User: The target is a LexA repressor DNA-binding domain-containing protein from an unclassified Corallococcus, possibly just one domain of it.

Target sequence: MSCRPPPENGPSGGAPTQRQQEVLAYVYSYRQANGLAPTAREVCERFGFSSTAAAADYFERLEQHRLLRRLPNVHRGLLITESGEALANAYLREHPEVLNG

Starting 78-residue minibinder: MTVEEKKAELRRDAEEALRKFKAGRFSMDDITSKKIYLLMDAGGLRRRYGFSLQEFNEALDVILAAFKSVARRARALQ

Here is the predicted structure of the unmutated complex.
């Protein structure tokens, strides 16, 4: 996606919300530390989501922003796109506390 | 495009966002959204322009620094 006005229908009027960026940054940092993506349950535990359905809503929004893709029926099947890696990288530079889990 | 040309472009994009804020066309949220979209677009710089990893990281740093400055200056005007 090239640089342009935000056309998305996200909760904040198009751009990924801070909470969505936090989830993305966690998935990214987990992969950097462990060599593979976190499970949906691990994401729920990290963020206090009541169910994996809540985590799936975040993944859906992140997919809509083209920041990650989900591989259906694949264990740890969260793939971060090049846009997702750039945004997560930048987020971690500004919010290093995510790394300390 | 060289990394220095891209850095200059990114700094201009940040200043344009501040101009739009001063003109009443952008809110603080619009400044934040512009930063986010530039960061997302930067994900393709290595593929598009052949930037090295270091040059890619420099471009990210410019976006972060430029928008930190713009946000501070915009907030001071409120």
């Amino acid at each position: 996606m090239s640089c342009r006005p935000p056309p998305e229908n996200g909760p904040s009027g198009g751009a990924p919300t801070q909470r969505q960026q936090e989830v993305l940054a966690y998935v990214y940092s987990y992969r950097q530390a462990n060599g593979l993506a976190p499970t949906a349950r691990e994401v729920c535990e990290r963020f206090g989501f009541s169910s994996t359905a809540a985590a799936a809503d975040y993944f859906e929004r992140l997919e809509q922003h083209r920041l990650l893709r989900r591989l259906p029926n694949v264990h740890r099947g969260l793939l971060i796109t090049e846009s997702g890696e750039a945004l997560a990288n930048a987020y971690l530079r500004e919010h290093p506390e995510v790394l300390n889990g | 495009m060289t990394v220095e040309e891209k850095k200059a472009e990114l700094r201009r994009d940040a200043e344009e966002a501040l101009r739009k804020f001063k003109a009443g066309r952008f809110s603080m949220d619009d400044i934040t959204s512009k930063k986010i979209y530039l960061l997302m677009d930067a994900g393709g710089l290595r593929r598009r322009y052949g930037f090295s990893l270091q040059e890619f990281n420099e471009a990210l740093d410019v976006i972060l620094a430029a928008f930190k400055s713009v946000a501070r200056r915009a907030r001071a005007l409120q």

Where is the site?

Advisor: It spans the target's loop residues Gly14, Ala15, Pro16 and Leu67, and helical residues including Gln21 and a stretch from Glu82 to Glu94. The binder meets it with helices 2 and 3. All structures and binding effects here are computed, not measured in a laboratory.

User: Each mutant is compared with the best binder so far, the reference. What does Arg47→Lys do in helix 2, where arginine forms a salt bridge with target Glu82?

Advisor: Predicted affinity decreases. Lysine keeps the bridge and rests against Glu82, so charge alone seems insufficient; arginine's broader guanidinium group may pair better.

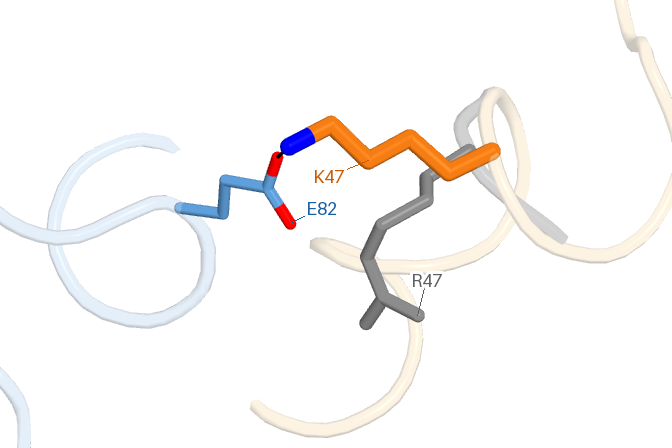
Arg47→Lys beside Glu82, with the old side chain gray, the new one orange and target residues blue. Here and below, any dashes link polar atoms that lie close in one sampled model; the description keeps to bonds found in a majority of the models.

User: Leu60 in helix 3 lies against target Asn89 and Arg93. What about Leu60→Lys?

Advisor: It is predicted to be severely damaging, and the binder has no reliable placement. A positive charge beside Arg93 probably brings repulsion.

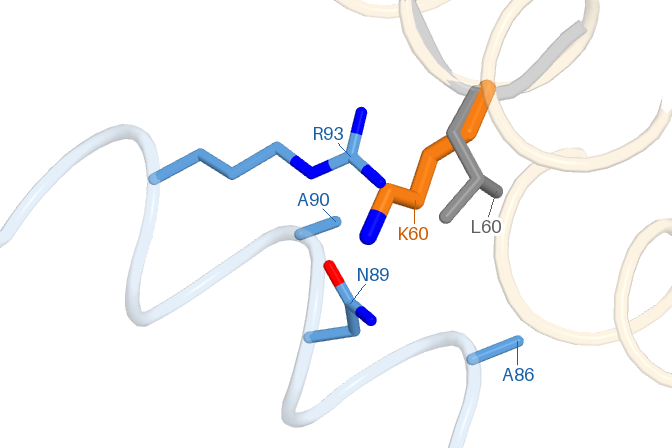
Leu60→Lys overlaid on the reference pose, near target Asn89 and Arg93.

User: And Asp13→Phe, at a helix 1 position without steady target contact?

Advisor: The mutant scores far below the reference and cannot be docked with confidence. The contacts do not explain why.

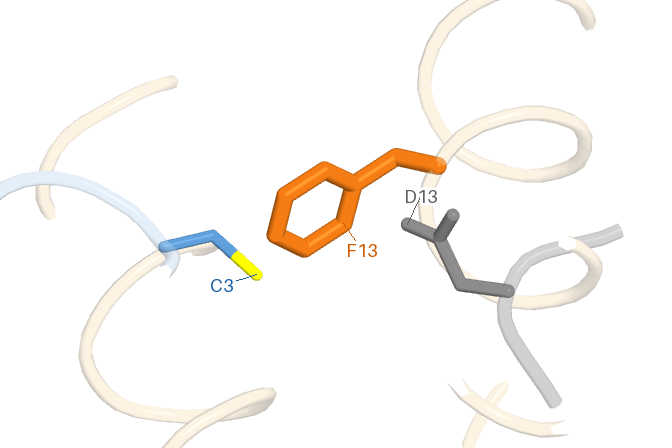
Asp13→Phe overlaid on the reference pose, near target Cys3.

User: Leu38 in helix 2 has no lasting target contact either. How does Leu38→Gln fare?

Advisor: Predicted binding is much weaker, with an uncertain pose. A polar group may disturb the nonpolar packing that supports this helix.

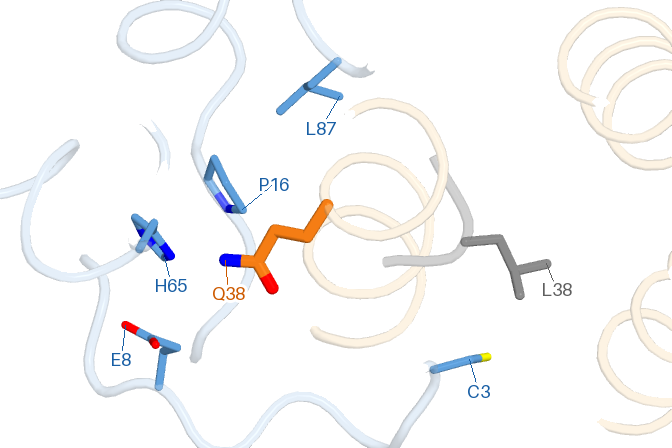
Leu38→Gln overlaid on the reference pose, with target Pro16, His65 and Leu87.

User: Next is Phe56→Tyr/Leu60→Phe/Leu64→Met. Phe56 touches target Ala86, Leu60 touches Asn89 and Arg93, and Leu64 touches Ala90, Arg93 and Glu94.

Advisor: The combination is inferior by the score. Tyr56 only grazes Ala86, Phe60 adds Ala86 and Ala90, and Met64 keeps leucine's partners. The pose shifts, and binder Asn57 loses a hydrogen bond to Arg93. The larger side chains may displace helix 3, though no single edit can be blamed.

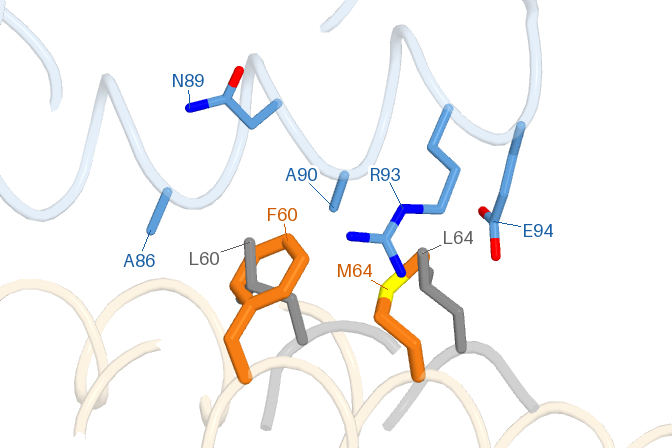
Leu60→Phe/Leu64→Met with target Ala86, Ala90, Arg93 and Glu94.

User: What if Leu60→Met alone replaces the leucine against Asn89 and Arg93?

Advisor: Predicted affinity decreases. Methionine meets target Ala86 and Ala90 instead, and binder Leu64 loses Ala90. Leucine's shape appears to matter as well as its hydrophobicity.

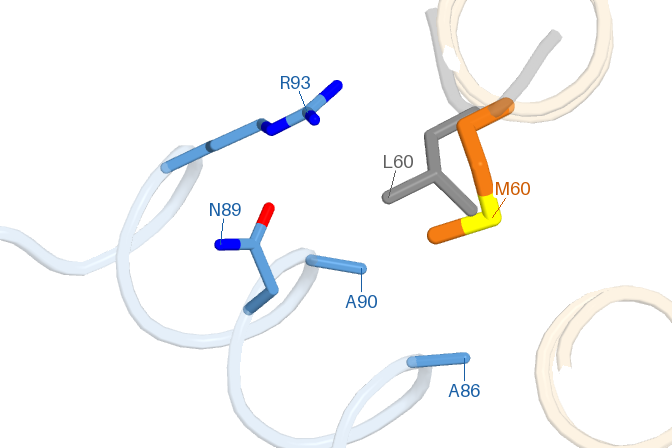
Leu60→Met among target Ala86, Asn89, Ala90 and Arg93.

User: Consider Lys35→Asn/Ile36→His/Asp41→Met. Lys35 pairs with target Glu94, Ile36 contacts Ala15, Pro16, Gln21 and Leu87, and Asp41 has no steady partner.

Advisor: Together they are predicted to be very damaging, leaving no dependable pose. Losing a salt bridge and putting a polar ring into a largely nonpolar patch could both contribute.

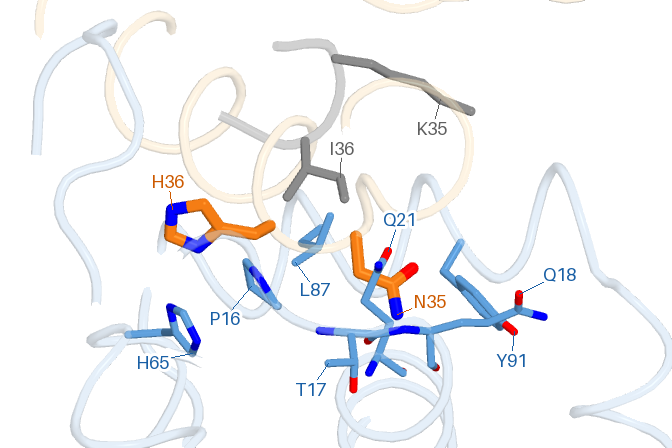
Lys35→Asn/Ile36→His overlaid on the reference pose, near target Pro16, Gln21 and Leu87.

User: How about Asp13→Phe/Arg25→Glu/Lys34→Thr, in helix 1, a loop and helix 2? None of the old residues steadily touches the target.

Advisor: This set is predicted to be advantageous and becomes the reference. The new residues make no steady contact either, so the gain is unexplained. Asp13→Phe alone scores far lower, so its effect seems to depend on one or both companions.

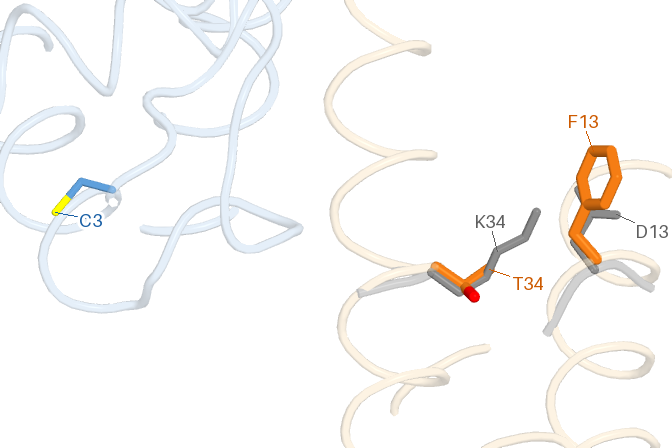
Asp13→Phe/Lys34→Thr with target Cys3.

User: Now Ser33→Tyr/Met40→Asn/Arg47→Tyr. Ser33 brushes target Ala15, and Arg47 pairs with Glu82. Met40 lies against Pro16, Leu67 and Leu87, with a backbone hydrogen bond between it and Ser83.

Advisor: Predicted affinity decreases sharply, and no trustworthy pose emerges. The mutant gives up both a hydrophobic anchor and a charge pair, either of which might be responsible.

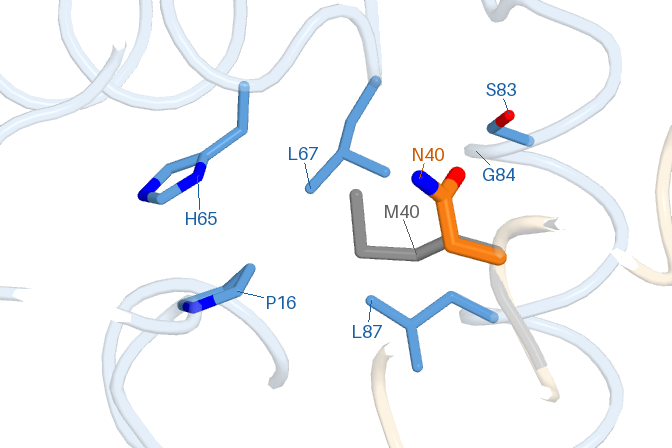
Met40→Asn overlaid on the reference pose, near target Pro16, Leu67, Ser83 and Leu87.

User: Back at the leucine touching Asn89 and Arg93, what does Leu60→Val do?

Advisor: It scores below the reference. Valine only skims target Ala90 and Arg93, and binder Phe56 loses Ala86. It is probably too short to fill leucine's space.

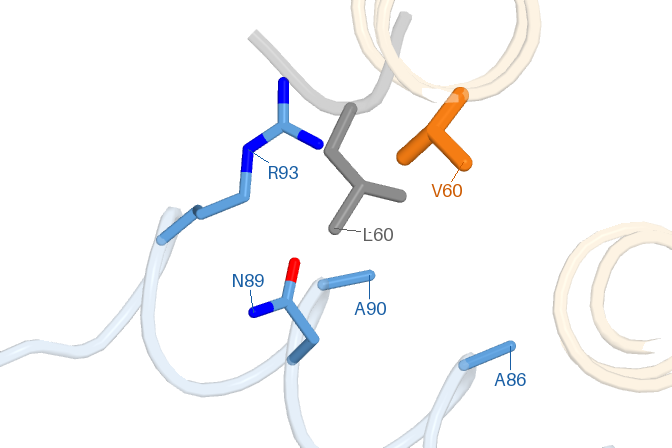
Leu60→Val facing target Ala86, Asn89, Ala90 and Arg93.

User: And Ile36→Asp/Tyr37→Ser/Leu64→Phe? In this reference, Ile36 contacts target Ala15, Pro16 and Leu87. Tyr37 rests on Ala15 and hydrogen-bonds to its backbone, while Leu64 meets Ala90, Arg93 and Glu94.

Advisor: Predicted binding is far weaker, and the binder's position is unresolved. Burying a carboxylate, removing tyrosine's ring and crowding helix 3 are all plausible costs that this mutant cannot separate.

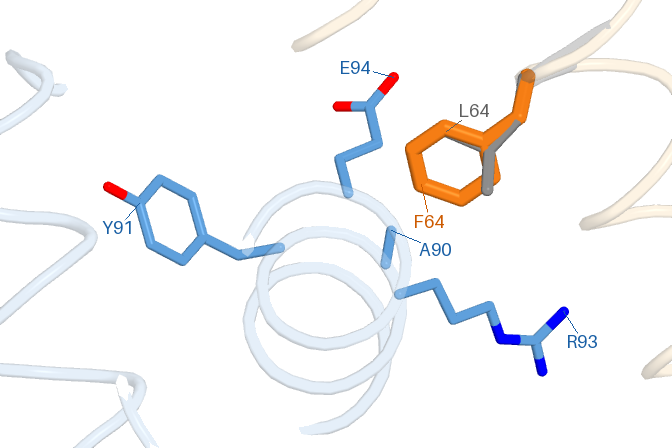
Leu64→Phe overlaid on the reference pose, near target Ala90, Arg93 and Glu94.

User: What about Tyr37→Met alone, replacing that ring and hydrogen bond at Ala15?

Advisor: The edit is predicted to be damaging. Methionine makes no steady target contact, suggesting that the loop favors a ring carrying a hydrogen-bonding group.

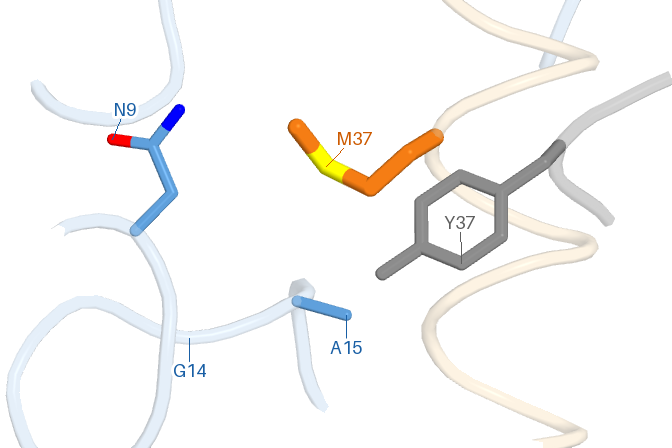
Tyr37→Met near target Asn9, Gly14 and Ala15.

User: How does Ile36→Leu compare, at the residue against Ala15, Pro16 and Leu87?

Advisor: It is markedly inferior by the score. Leucine touches target Ala15 and Gln21 but loses Pro16 and Leu87. The two side chains are isomers, so isoleucine's branching near the backbone likely supplies the fit.

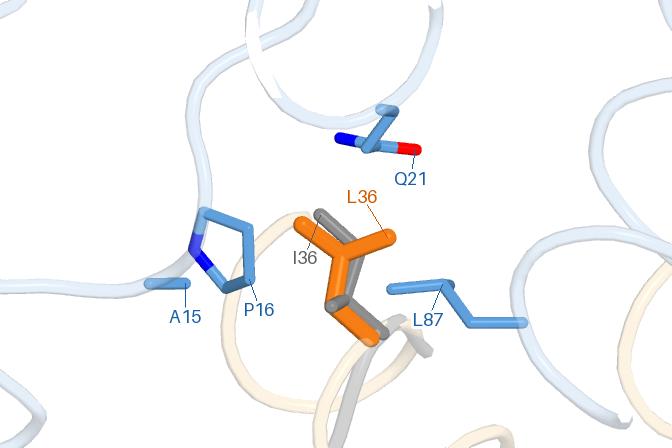
Ile36→Leu among target Ala15, Pro16, Gln21 and Leu87.

User: Ala71 in helix 3 has no steady partner on the target. What does Ala71→Met do?

Advisor: Predicted affinity increases, and this mutant becomes the reference. Met71 also stays off the target, while binder Arg47 now rests against Glu82 besides pairing with it. Any benefit is presumably indirect, perhaps through packing within the binder.

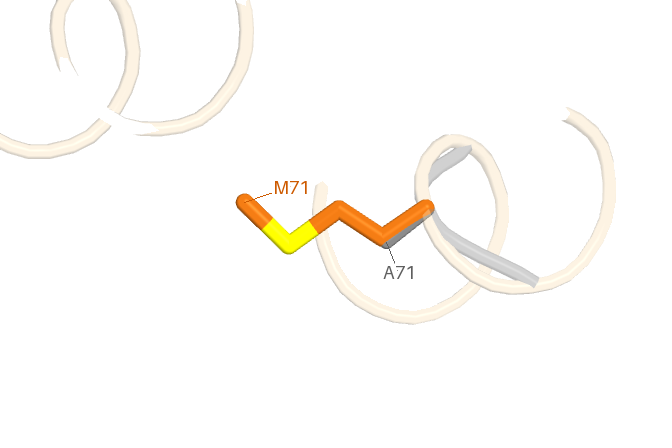
Ala71→Met with the old binder overlaid on the new pose and no target residue close enough to draw.

User: Next is Glu9→Gln/Phe26→Leu/Lys35→Glu. Only Lys35 has a steady contact, its salt bridge to target Glu94.

Advisor: The mutant scores far below the reference, with no settled pose. Glu35 would likely repel Glu94, though the other edits may contribute.

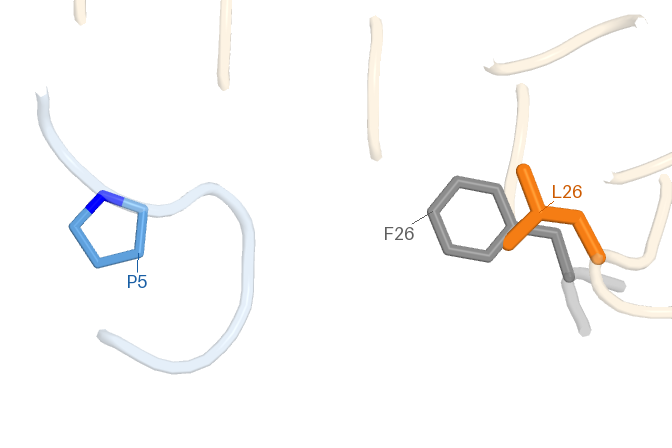
Phe26→Leu with target Pro5.

User: And Ala42→Gly, where helix 2 lightly touches target Ala86?

Advisor: Predicted affinity decreases steeply, and the docking becomes unreliable. So light a contact hardly explains this; glycine may destabilize the helix.

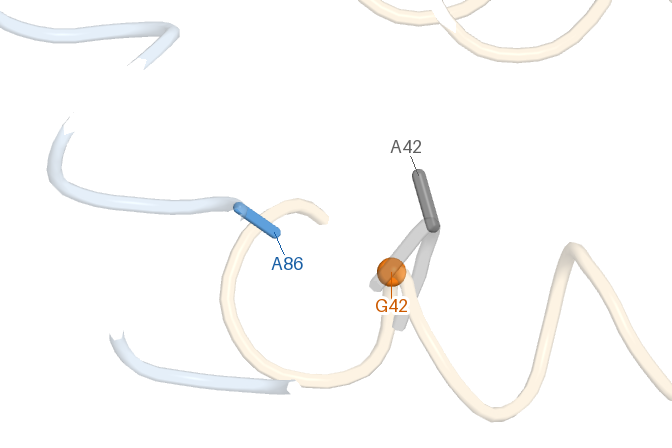
Ala42→Gly beside target Ala86.

User: What about Phe13→Tyr, where phenylalanine has no consistent target contact?

Advisor: Predicted binding is stronger, making this the reference. Tyr13 forms no steady contact, and binder Arg47 loses its extra packing against Glu82 while keeping the salt bridge. The hydroxyl may suit a partly exposed position, but the contacts give no explanation.

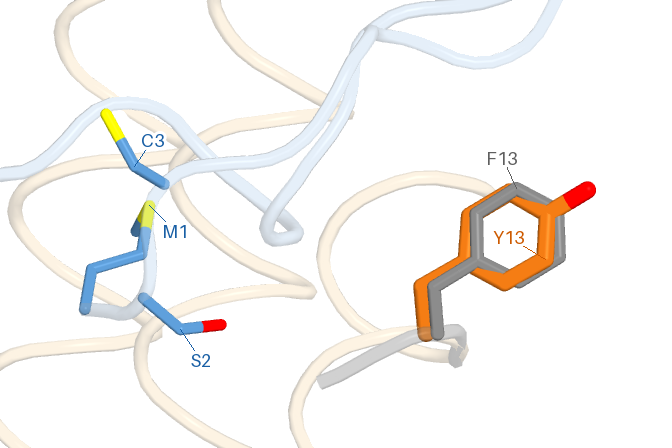
Phe13→Tyr near target Met1, Ser2 and Cys3.

User: How does Ser33→Gln/Tyr37→Gln/Met40→Ala fare? Ser33 grazes target Ala15, Tyr37 holds Ala15, and Met40 engages Pro16, Leu67, Ser83 and Leu87.

Advisor: It is predicted to be highly damaging, with no credible pose. Losing the ring and shrinking methionine probably strips away much of helix 2's packing, though the individual shares are unknown.

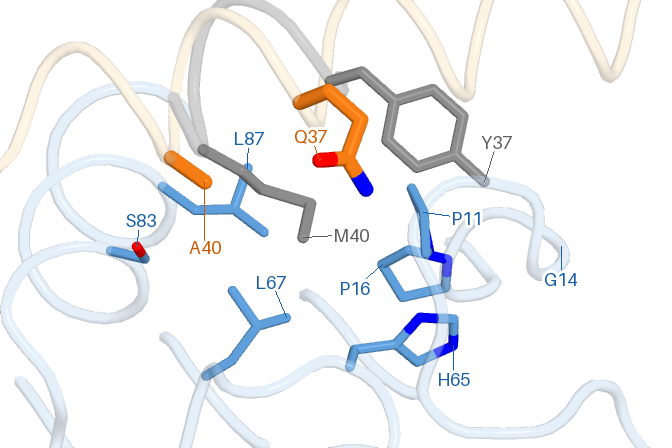
Tyr37→Gln/Met40→Ala with target Gly14, Pro16, Leu67 and Leu87.

User: Which design is best overall?

Advisor: The one carrying Asp13→Tyr/Arg25→Glu/Lys34→Thr/Ala71→Met. It scores far above the start, with a confidently predicted interface. Its contacts are nearly the original ones, and none of the changed residues steadily touches the target.

Final sequence: MTVEEKKAELRRYAEEALRKFKAGEFSMDDITSTKIYLLMDAGGLRRRYGFSLQEFNEALDVILAAFKSVMRRARALQ

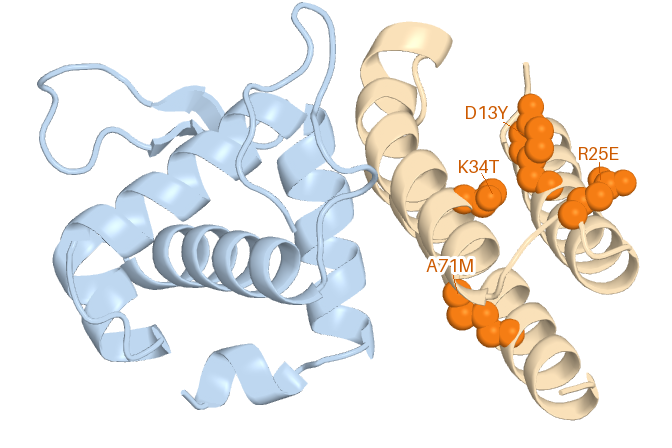
The final complex, with the target pale blue, the binder pale orange and side chains that differ from the start as orange spheres.

User: What does this target want from a binder?

Advisor: The predictions favor a closely fitted nonpolar center with polar contacts around it. On binder helix 2, Ile36, Leu39 and Met40 cover the target patch around Pro16, Leu67, Leu87 and Ala90, while Tyr37 offers Ala15 a ring and a hydrogen bond. Positive side chains meet the target's glutamates: Lys35 for Glu94, and Arg47, preferred over lysine, for Glu82.

On helix 3, binder Phe56, Leu60 and Leu64 line the target helix from Ala86 to Glu94, while Asn57 and Asp61 give Arg93 hydrogen bonds and a salt bridge. Leu39, Asn57 and Asp61 are never varied, and several others change only in combinations, so their needs are less certain.

The predictions argue against charge or altered shape at binder position 60, leucine at 36, methionine at 37, glutamine at 38 and glycine at 42. They favor keeping the contact residues and exploring positions outside the interface, where an edit's effect can depend on those accompanying it.